Designing a minibinder against a DUF5615 domain-containing protein

The binder covers a surface near the C-terminus of a DUF5615 domain-containing protein from Methylococcales. There the target's last β-strand offers an edge for backbone hydrogen bonds, and a neighboring helix presents hydrophobic side chains flanked by charged ones.

Target sequence: MRFLVDAQLPIGLARMLQQQGHESFHVDDLKMMQTPDREIYAWAKQNQSVIISKDEDFVILHNADDNPCVLCWIRVGNTRRKDLLEWFERLLPLIEEKILAGERLLELI

Starting binder, 86 residues: ASSFPIVVIFRYPDGRTVVLIADVRNPERLFDRYPRYFRRYLRRTGRRESGSVEIVAAGRTVEITDPDDALRAFERFLRRILRRLA

Modelled complex:
């Protein structure tokens, strides 16, 4: 799968996904750190990418789209970087399963 | 300490689905920490769409037509699931 990790999440999340065999980018990798959310969403949709974000603005864009891109919405609060990566990595097999089954909005709590 | 992911799927009449993945170290904390969020979420989405909402967890399904009754039914359903898994 291809993932796009939003600016508020660590670059290390994109690197962990690469190590797991996924084509993964942080928005910094694409020089999109200052890019509006609508343009990030449009890029992800055009490139058939799964968005990983904490930002509810992507959920709003997703819900308004008749053919939405896949969104992993992280809803945990303040978490140390290491704990976040370990937590996401632990959930990754289940996330992959649900996306492959056709689910388009995953809320991770 | 181990973690225990709980998957809850909401299926709406318009064909959309939402998958909740909760990875808690103590699954019973789902009732203590998240029932307010689940109740608010169900009320908001259920009232905005005609028909019923299906909730799927642990291979079981409950159909909800009234958000107020649904919240109580959902809580009983999830408690039964968590007791079986404990």
């Amino acid at each position: 799968m291809r993932f796009l990790v939003d600016a508020q999440l660590p670059i290390g999340l994109a690197r962990m996904l690469q190590q797991q065999g996924h084509e993964s980018f942080h928005v910094d990798d694409l020089k999109m750190m200052q890019t509006p959310d609508r343009e990030i969403y449009a890029w992800a949709k055009q490139n058939q990418s799964v968005i990983i974000s904490k930002d509810e603005d992507f959920v709003i864009l997703h819900n308004a789209d008749d053919n939405p891109c896949v969104l992993c919405w992280i809803r945990v609060g303040n978490t140390r970087r290491k704990d976040l990566l370990e937590w996401f990595e632990r959930l990754l097999p289940l996330i992959e399963e649900k996306i492959l089954a056709g689910e388009r909005l995953l809320e991770l709590i | 300490a181990s973690s225990f992911p709980i998957v809850v799927i909401f299926r709406y009449p318009d064909g959309r689905t939402v998958v909740l993945i909760a990875d808690v170290r103590n699954p019973e904390r789902l009732f203590d920490r998240y029932p307010r969020y689940f109740r608010r979420y169900l009320r908001r989405t259920g009232r905005r769409e005609s028909g019923s909402v299906e909730i799927v967890a642990a291979g079981r399904t409950v159909e909800i037509t009234d958000p107020d009754d649904a919240l109580r039914a959902f809580e009983r359903f999830l408690r039964r699931i968590l007791r079986r898994l404990a």

In the starting model, the binder's second strand pairs with that edge: its Ala22 lies against target Ile109, while its Val19, Ile21 and Asp23 form backbone hydrogen bonds along target Leu105, Glu107 and Ile109. The binder's first strand rests on the target helix at Leu91, Leu94 and Lys98. All structures and binding effects described here are computed, and only experiments could confirm them. Each mutant is compared with the parent, meaning the best design up to that point.

1. What does Ile21→Leu do? On the binder's second strand, Ile21 touches target Leu91, Leu94, Ile95 and Leu108, and its backbone pairs with Glu107 and Ile109. Prediction: The mutation is expected to reduce affinity, so the starting design remains the parent. The binder shifts, leaving Leu21 against target Trp87 and Leu91 and paired only with Ile109, while binder Arg16 lets go of target Asn63 and Asp65. Leucine branches farther from the backbone than isoleucine, and that shape may seat poorly among these neighbors.

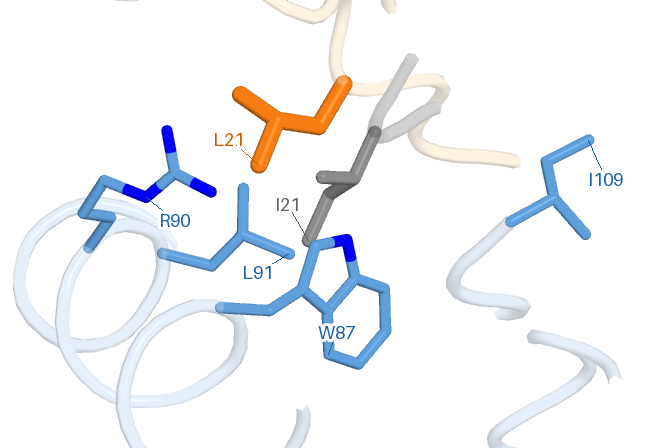
Ile21→Leu near target Trp87, Arg90, Leu91 and Ile109, with the old binder laid onto the new pose, the old side chain in gray, the new in orange and target residues in blue. These views use one predicted model apiece and draw its polar contacts as dashes; a bond that most other predictions lack is treated as absent in the text.

2. How does Val19→Pro affect binding? Binder Val19, in the same strand, contacts target Glu103 and Leu106 and shares backbone hydrogen bonds with Leu105 and Glu107. Prediction: Predicted affinity decreases sharply, and the parent is kept. The mutant cannot be placed on the target with confidence. Proline lacks a backbone NH and distorts strands, so it probably breaks the pairing.

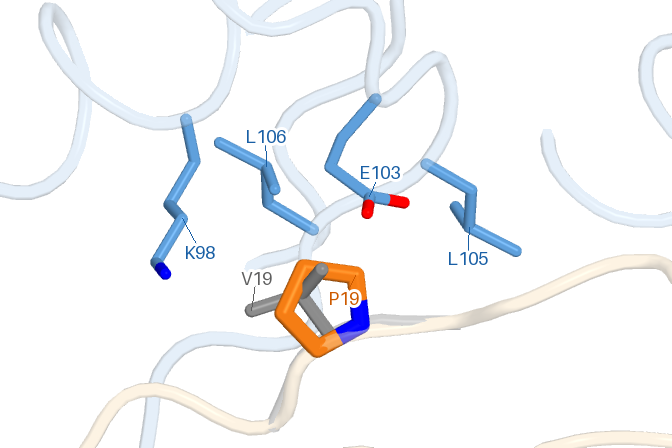
Val19→Pro beside target Lys98, Glu103, Leu105 and Leu106.

3. What follows from Pro5→Lys? Pro5 sits on the binder's first strand and touches target Leu91. Prediction: Predicted affinity increases, and this mutant becomes the parent. Lys5 lies against target Arg90, Leu91 and Leu94. In the binder's first helix, Tyr37 now reaches target Ile109, and Arg40 forms a salt bridge with target Glu107, though it also nears the positive Arg75. Binder Asp23 loses its contact with target Trp87 and its backbone bond to Ile109. Lysine's long hydrocarbon stem may cover the helix better, and removing proline may also relax the strand.

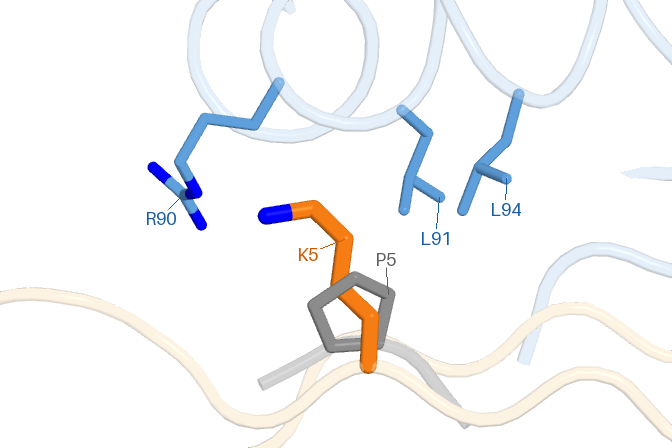
Pro5→Lys with target Arg90, Leu91 and Leu94.

4. What is the effect of Thr17→Ile + Val18→Phe? On the binder's second strand, Thr17 hydrogen-bonds to target Glu103, and Val18 rests on target Leu105 and Glu107. Prediction: The pair is expected to reduce affinity greatly and is dropped. No reliable binding arrangement emerges. Isoleucine removes the hydroxyl available to Glu103 and phenylalanine adds bulk, so either or both could be responsible.

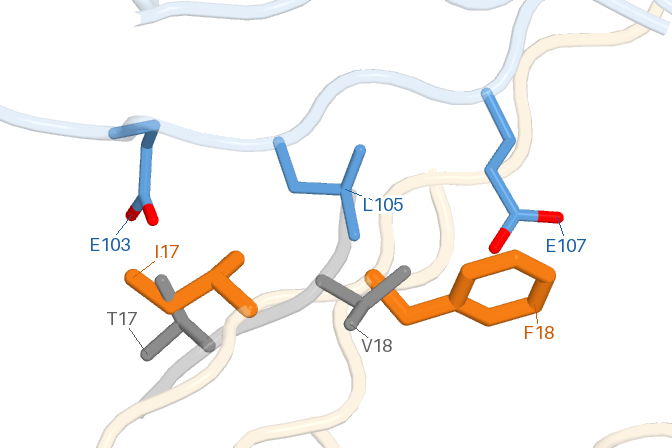
Thr17→Ile + Val18→Phe laid onto the parent's pose, near target Glu103, Leu105 and Glu107.

5. How does Ala22→Glu fare? Ala22, on the binder's second strand, touches target Ile109. Prediction: Predicted affinity decreases greatly, so alanine stays. Glu22 still touches Ile109, but binder Tyr34 no longer does, and binder Arg16 loses its bonds to the target backbone at Asn63 and Asp65. A larger, charged side chain probably fits badly beside this hydrophobic residue.

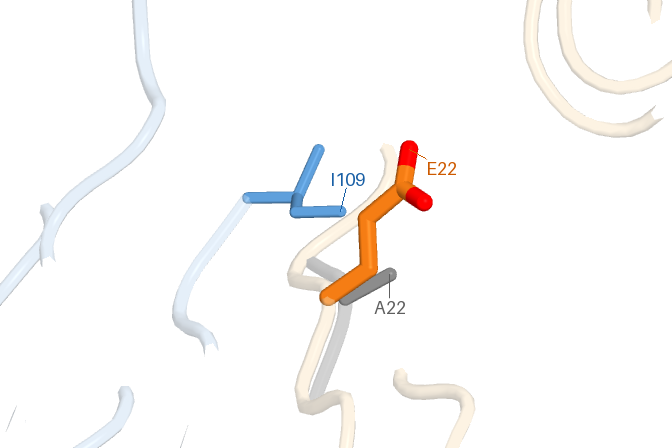
Ala22→Glu next to target Ile109.

6. What happens with Val19→Ala? The binder's valine contacts target Glu103 and Leu106 from within the paired strand. Prediction: This mutation is expected to enhance affinity, and it joins Lys5 in the parent. Ala19 keeps the backbone bonds to target Leu105 and Glu107 and the Glu103 contact, but gives up Leu106. Binder Val7 and Ile9 gain contacts with target Lys98 and Glu103, respectively, while binder Ile21 loses target Leu91 and Ile95. The smaller side chain may let the first strand settle closer to the target.

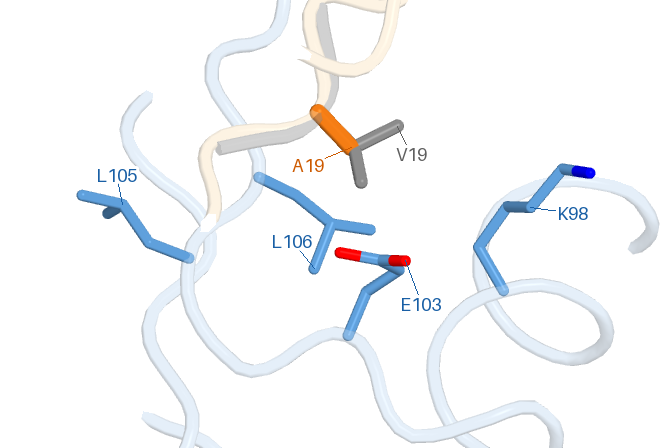
Val19→Ala among target Lys98, Glu103, Leu105 and Leu106.

7. What does Ala19→Leu + Asp23→Ile do? Binder Ala19 touches target Glu103, and Asp23, farther along the strand, makes a salt bridge with target Arg90 and contacts Leu91. Prediction: A large decrease in predicted affinity leaves the parent in place. The model finds no dependable pose. Leucine may crowd a position that suits alanine, and isoleucine cannot form the salt bridge, but the two effects are not separated.

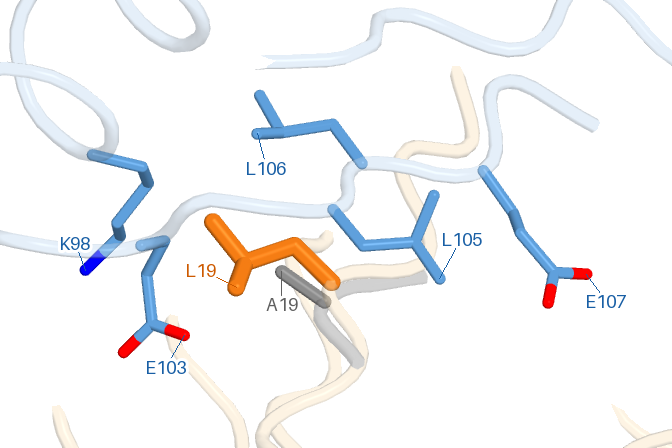
Ala19→Leu, with the mutant laid onto the parent's pose, near target Lys98, Glu103, Leu105, Leu106 and Glu107.

8. How does Val7→Asn change binding? From the binder's first strand, Val7 leans on target Leu94 and Lys98. Prediction: The mutation is expected to reduce affinity strongly, and valine is retained. The mutant's position on the target is uncertain. A polar amide is probably a poor match for Leu94 and the hydrocarbon part of Lys98, and asparagine also favors strands less than valine does.

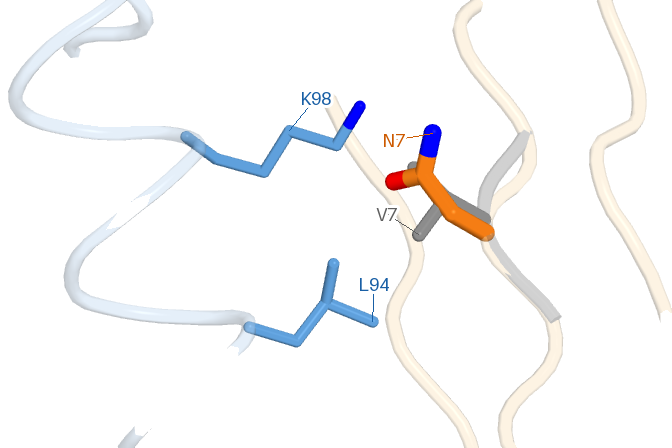
Val7→Asn beside target Leu94 and Lys98.

9. What comes of Leu20→His + Ile21→Met? In the binder's paired strand, Leu20 touches target Glu107 and Ile109, and Ile21 touches target Leu94, Leu106 and Leu108. Prediction: Predicted affinity decreases steeply, and neither mutation is kept. His20 retains only the Glu107 contact, whereas Met21 preserves the earlier contacts and backbone pairing and adds target Ile95 and Lys98. Poorer cover of Ile109 or methionine's flexibility could outweigh those additions, though this mutant cannot show which.

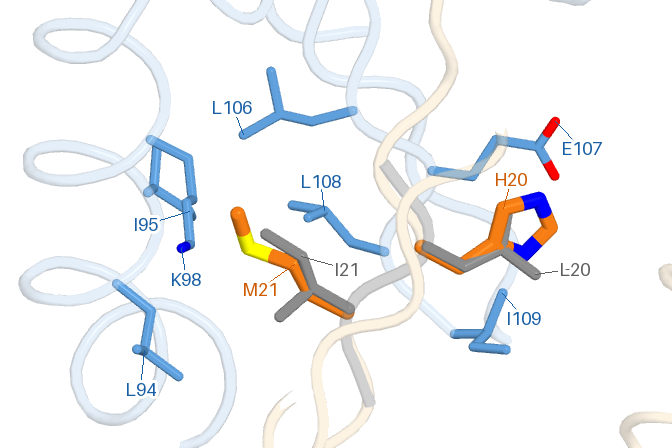
Leu20→His + Ile21→Met with target Leu94, Ile95, Lys98 and Leu106 through Ile109.

10. What is the effect of Thr17→Ser + Ile21→Leu? Binder Thr17 hydrogen-bonds to target Glu103, and binder Ile21 sits among target Leu94, Leu106 and Leu108. Prediction: Together they are expected to enhance affinity, and both enter the parent. Ser17 keeps the hydrogen bond, and Leu21 keeps the packing and backbone pairing while adding target Ile95. Ile21→Leu alone lowers predicted affinity in the starting design, so its fit may depend on Lys5, Ala19 or Ser17. The gain could also come from the serine itself.

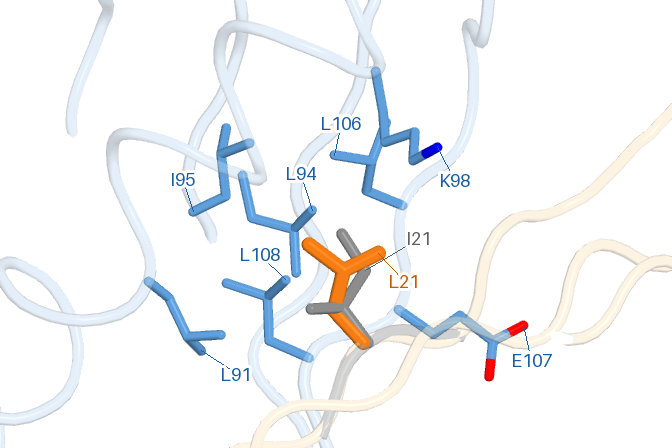
Ile21→Leu among target Leu91, Leu94, Ile95, Lys98 and Leu106 through Leu108.

11. What does Gly46→Tyr do? Gly46 lies in a binder loop and has no consistent contact with the target. Prediction: Predicted affinity decreases greatly, so glycine stays. Tyr46 makes no lasting contact either, yet the interface changes: binder Lys5 trades target Arg90 for Leu91, binder Arg16 loses a bond to the target backbone at His62, and binder Leu20 leaves target Ile109. Direct contacts do not explain the result, but the loop may need glycine's backbone freedom.

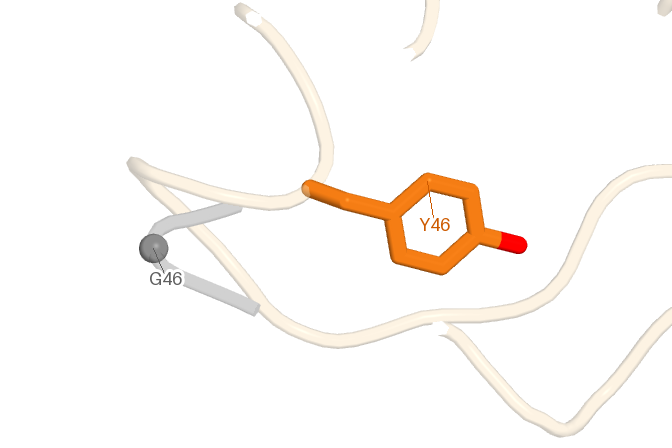
Gly46→Tyr, with the old binder laid onto the new pose and no target residue close enough to draw.

12. How does Arg60→Glu fare? Arg60, on the binder's fourth strand, has no consistent contact with the target. Prediction: Predicted affinity is about the same, and the parent is kept. Glu60 also stays off the target, which probably explains why reversing the charge matters so little.

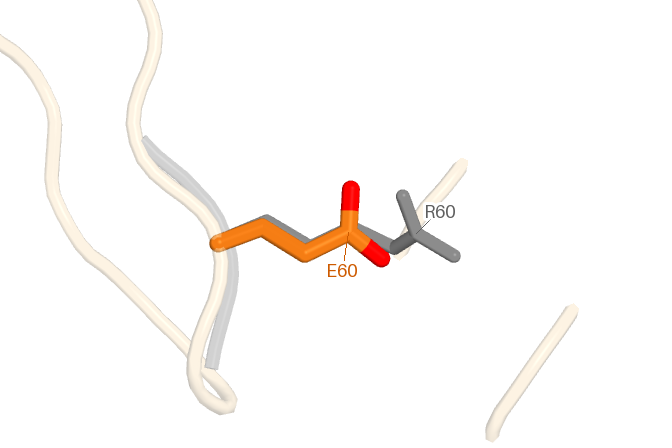
Arg60→Glu, with no target residue near enough to show.

13. What happens with Ala22→Val? The binder's alanine rests against target Ile109. Prediction: Valine is expected to reduce affinity substantially and is not adopted. Val22 still touches Ile109, but binder Arg33 loses both its contact with that residue and its hydrogen bond to the Ile109 backbone. Since glutamate and valine each separate a residue of the binder's first helix from Ile109, size seems the likelier problem than charge alone.

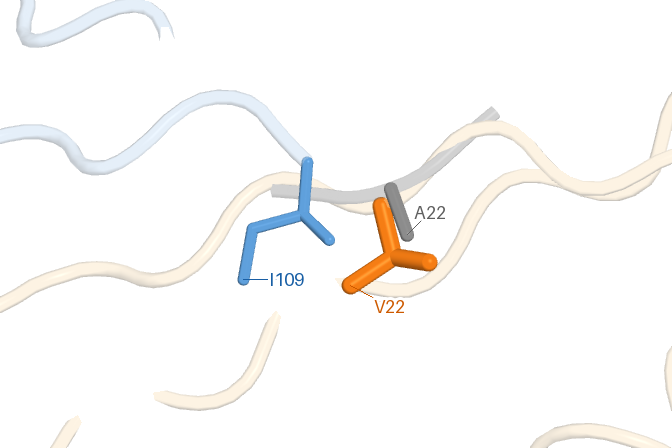
Ala22→Val next to target Ile109.

14. What follows from Ser17→Arg + Asp23→Gln? Binder Ser17 hydrogen-bonds to target Glu103, while binder Asp23 pairs its charge with target Arg90 and touches Leu91. Prediction: Predicted affinity decreases, and the parent stands. Arg17 forms a salt bridge with Glu103, and Gln23 keeps the Leu91 contact but loses the bridge to Arg90. Binder Lys5 now bonds to the Arg90 backbone, and binder Arg25 brings its positive charge near that same arginine. Losing the acid among these basic residues may cost more than the new bridge returns, although neither mutation is tested alone.

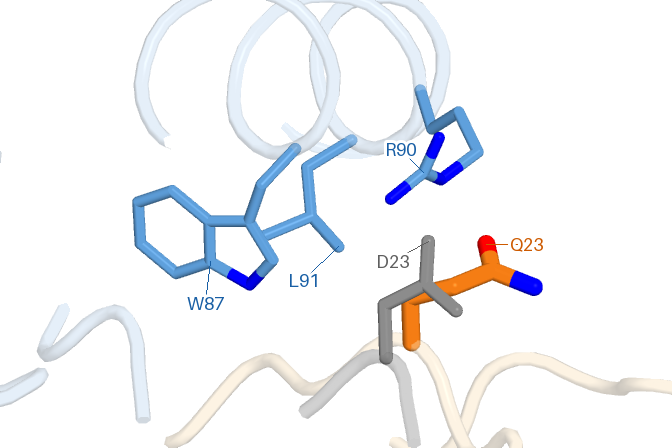
Asp23→Gln near target Trp87, Arg90 and Leu91.

15. How does Val18→Asn + Arg33→Leu affect binding? Binder Val18 contacts target Leu105 and Glu107, and Arg33, in the binder's first helix, touches target Ile109 and bonds to its backbone. Prediction: Expected affinity is essentially unchanged, and the pair is not carried forward. Asn18 still touches Leu105 and now hydrogen-bonds to Glu107, while Leu33 contacts Ile109 without the backbone bond. Both mutations may be tolerated, or their effects may cancel.

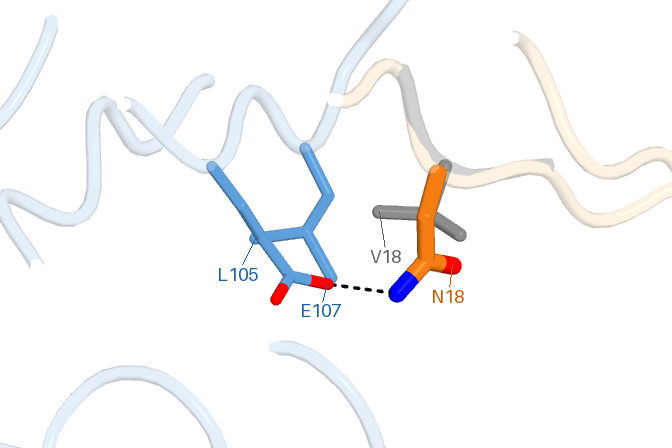
Val18→Asn with target Leu105 and Glu107.

16. What does Arg16→Gln do? From the binder's second strand, Arg16 hydrogen-bonds to the target backbone at His62 and Asp65. Prediction: Predicted affinity holds roughly steady, so arginine stays. Gln16 loses those bonds and only grazes target Asn63. The bonds probably contribute little, perhaps because water can replace them at the rim of the interface.

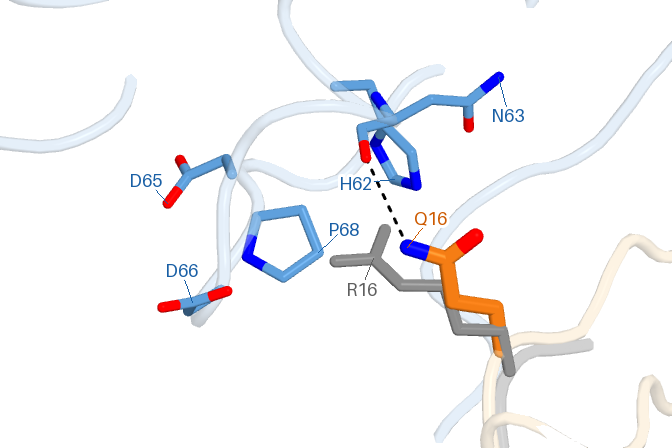
Arg16→Gln near target His62, Asn63, Asp65, Asp66 and Pro68.

The best design overall is mutant 10, which carries Pro5→Lys + Thr17→Ser + Val19→Ala + Ile21→Leu. Its predicted affinity is far higher than that of the starting design, and its interface is modelled with confidence.

Final binder: ASSFKIVVIFRYPDGRSVALLADVRNPERLFDRYPRYFRRYLRRTGRRESGSVEIVAAGRTVEITDPDDALRAFERFLRRILRRLA

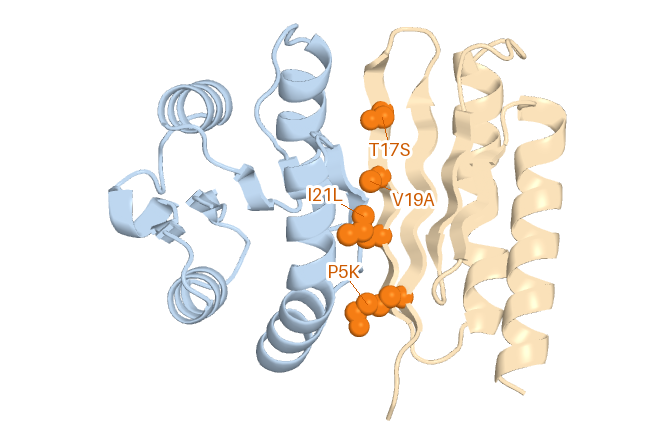
The whole final complex, with the target in pale blue, the binder in pale orange and side chains that differ from the start as orange spheres.

Against this target, the predictions favor a binder strand whose positions 19 and 21 pair with the backbone of target Leu105, Glu107 and Ile109. Small side chains do best at binder positions 19 and 22, with alanine preferred at both. Position 21 suits a branched hydrophobic residue reaching target Leu94, Ile95, Leu106 and Leu108, and the choice between leucine and isoleucine appears to depend on its neighbors. Binder Lys5 and Val7 cover the target helix, while binder Leu20 and the first helix surround target Ile109.

Around this core, the favored designs keep a small hydroxyl side chain at position 17 for target Glu103 and an aspartate at 23 for target Arg90, although the evidence for both comes from paired mutations. Binder positions 16 and 60 tolerate the changes tried. The predictions argue against proline at 19, added bulk at 22, a polar residue such as asparagine at 7, and a large side chain in place of the binder's loop glycine at 46.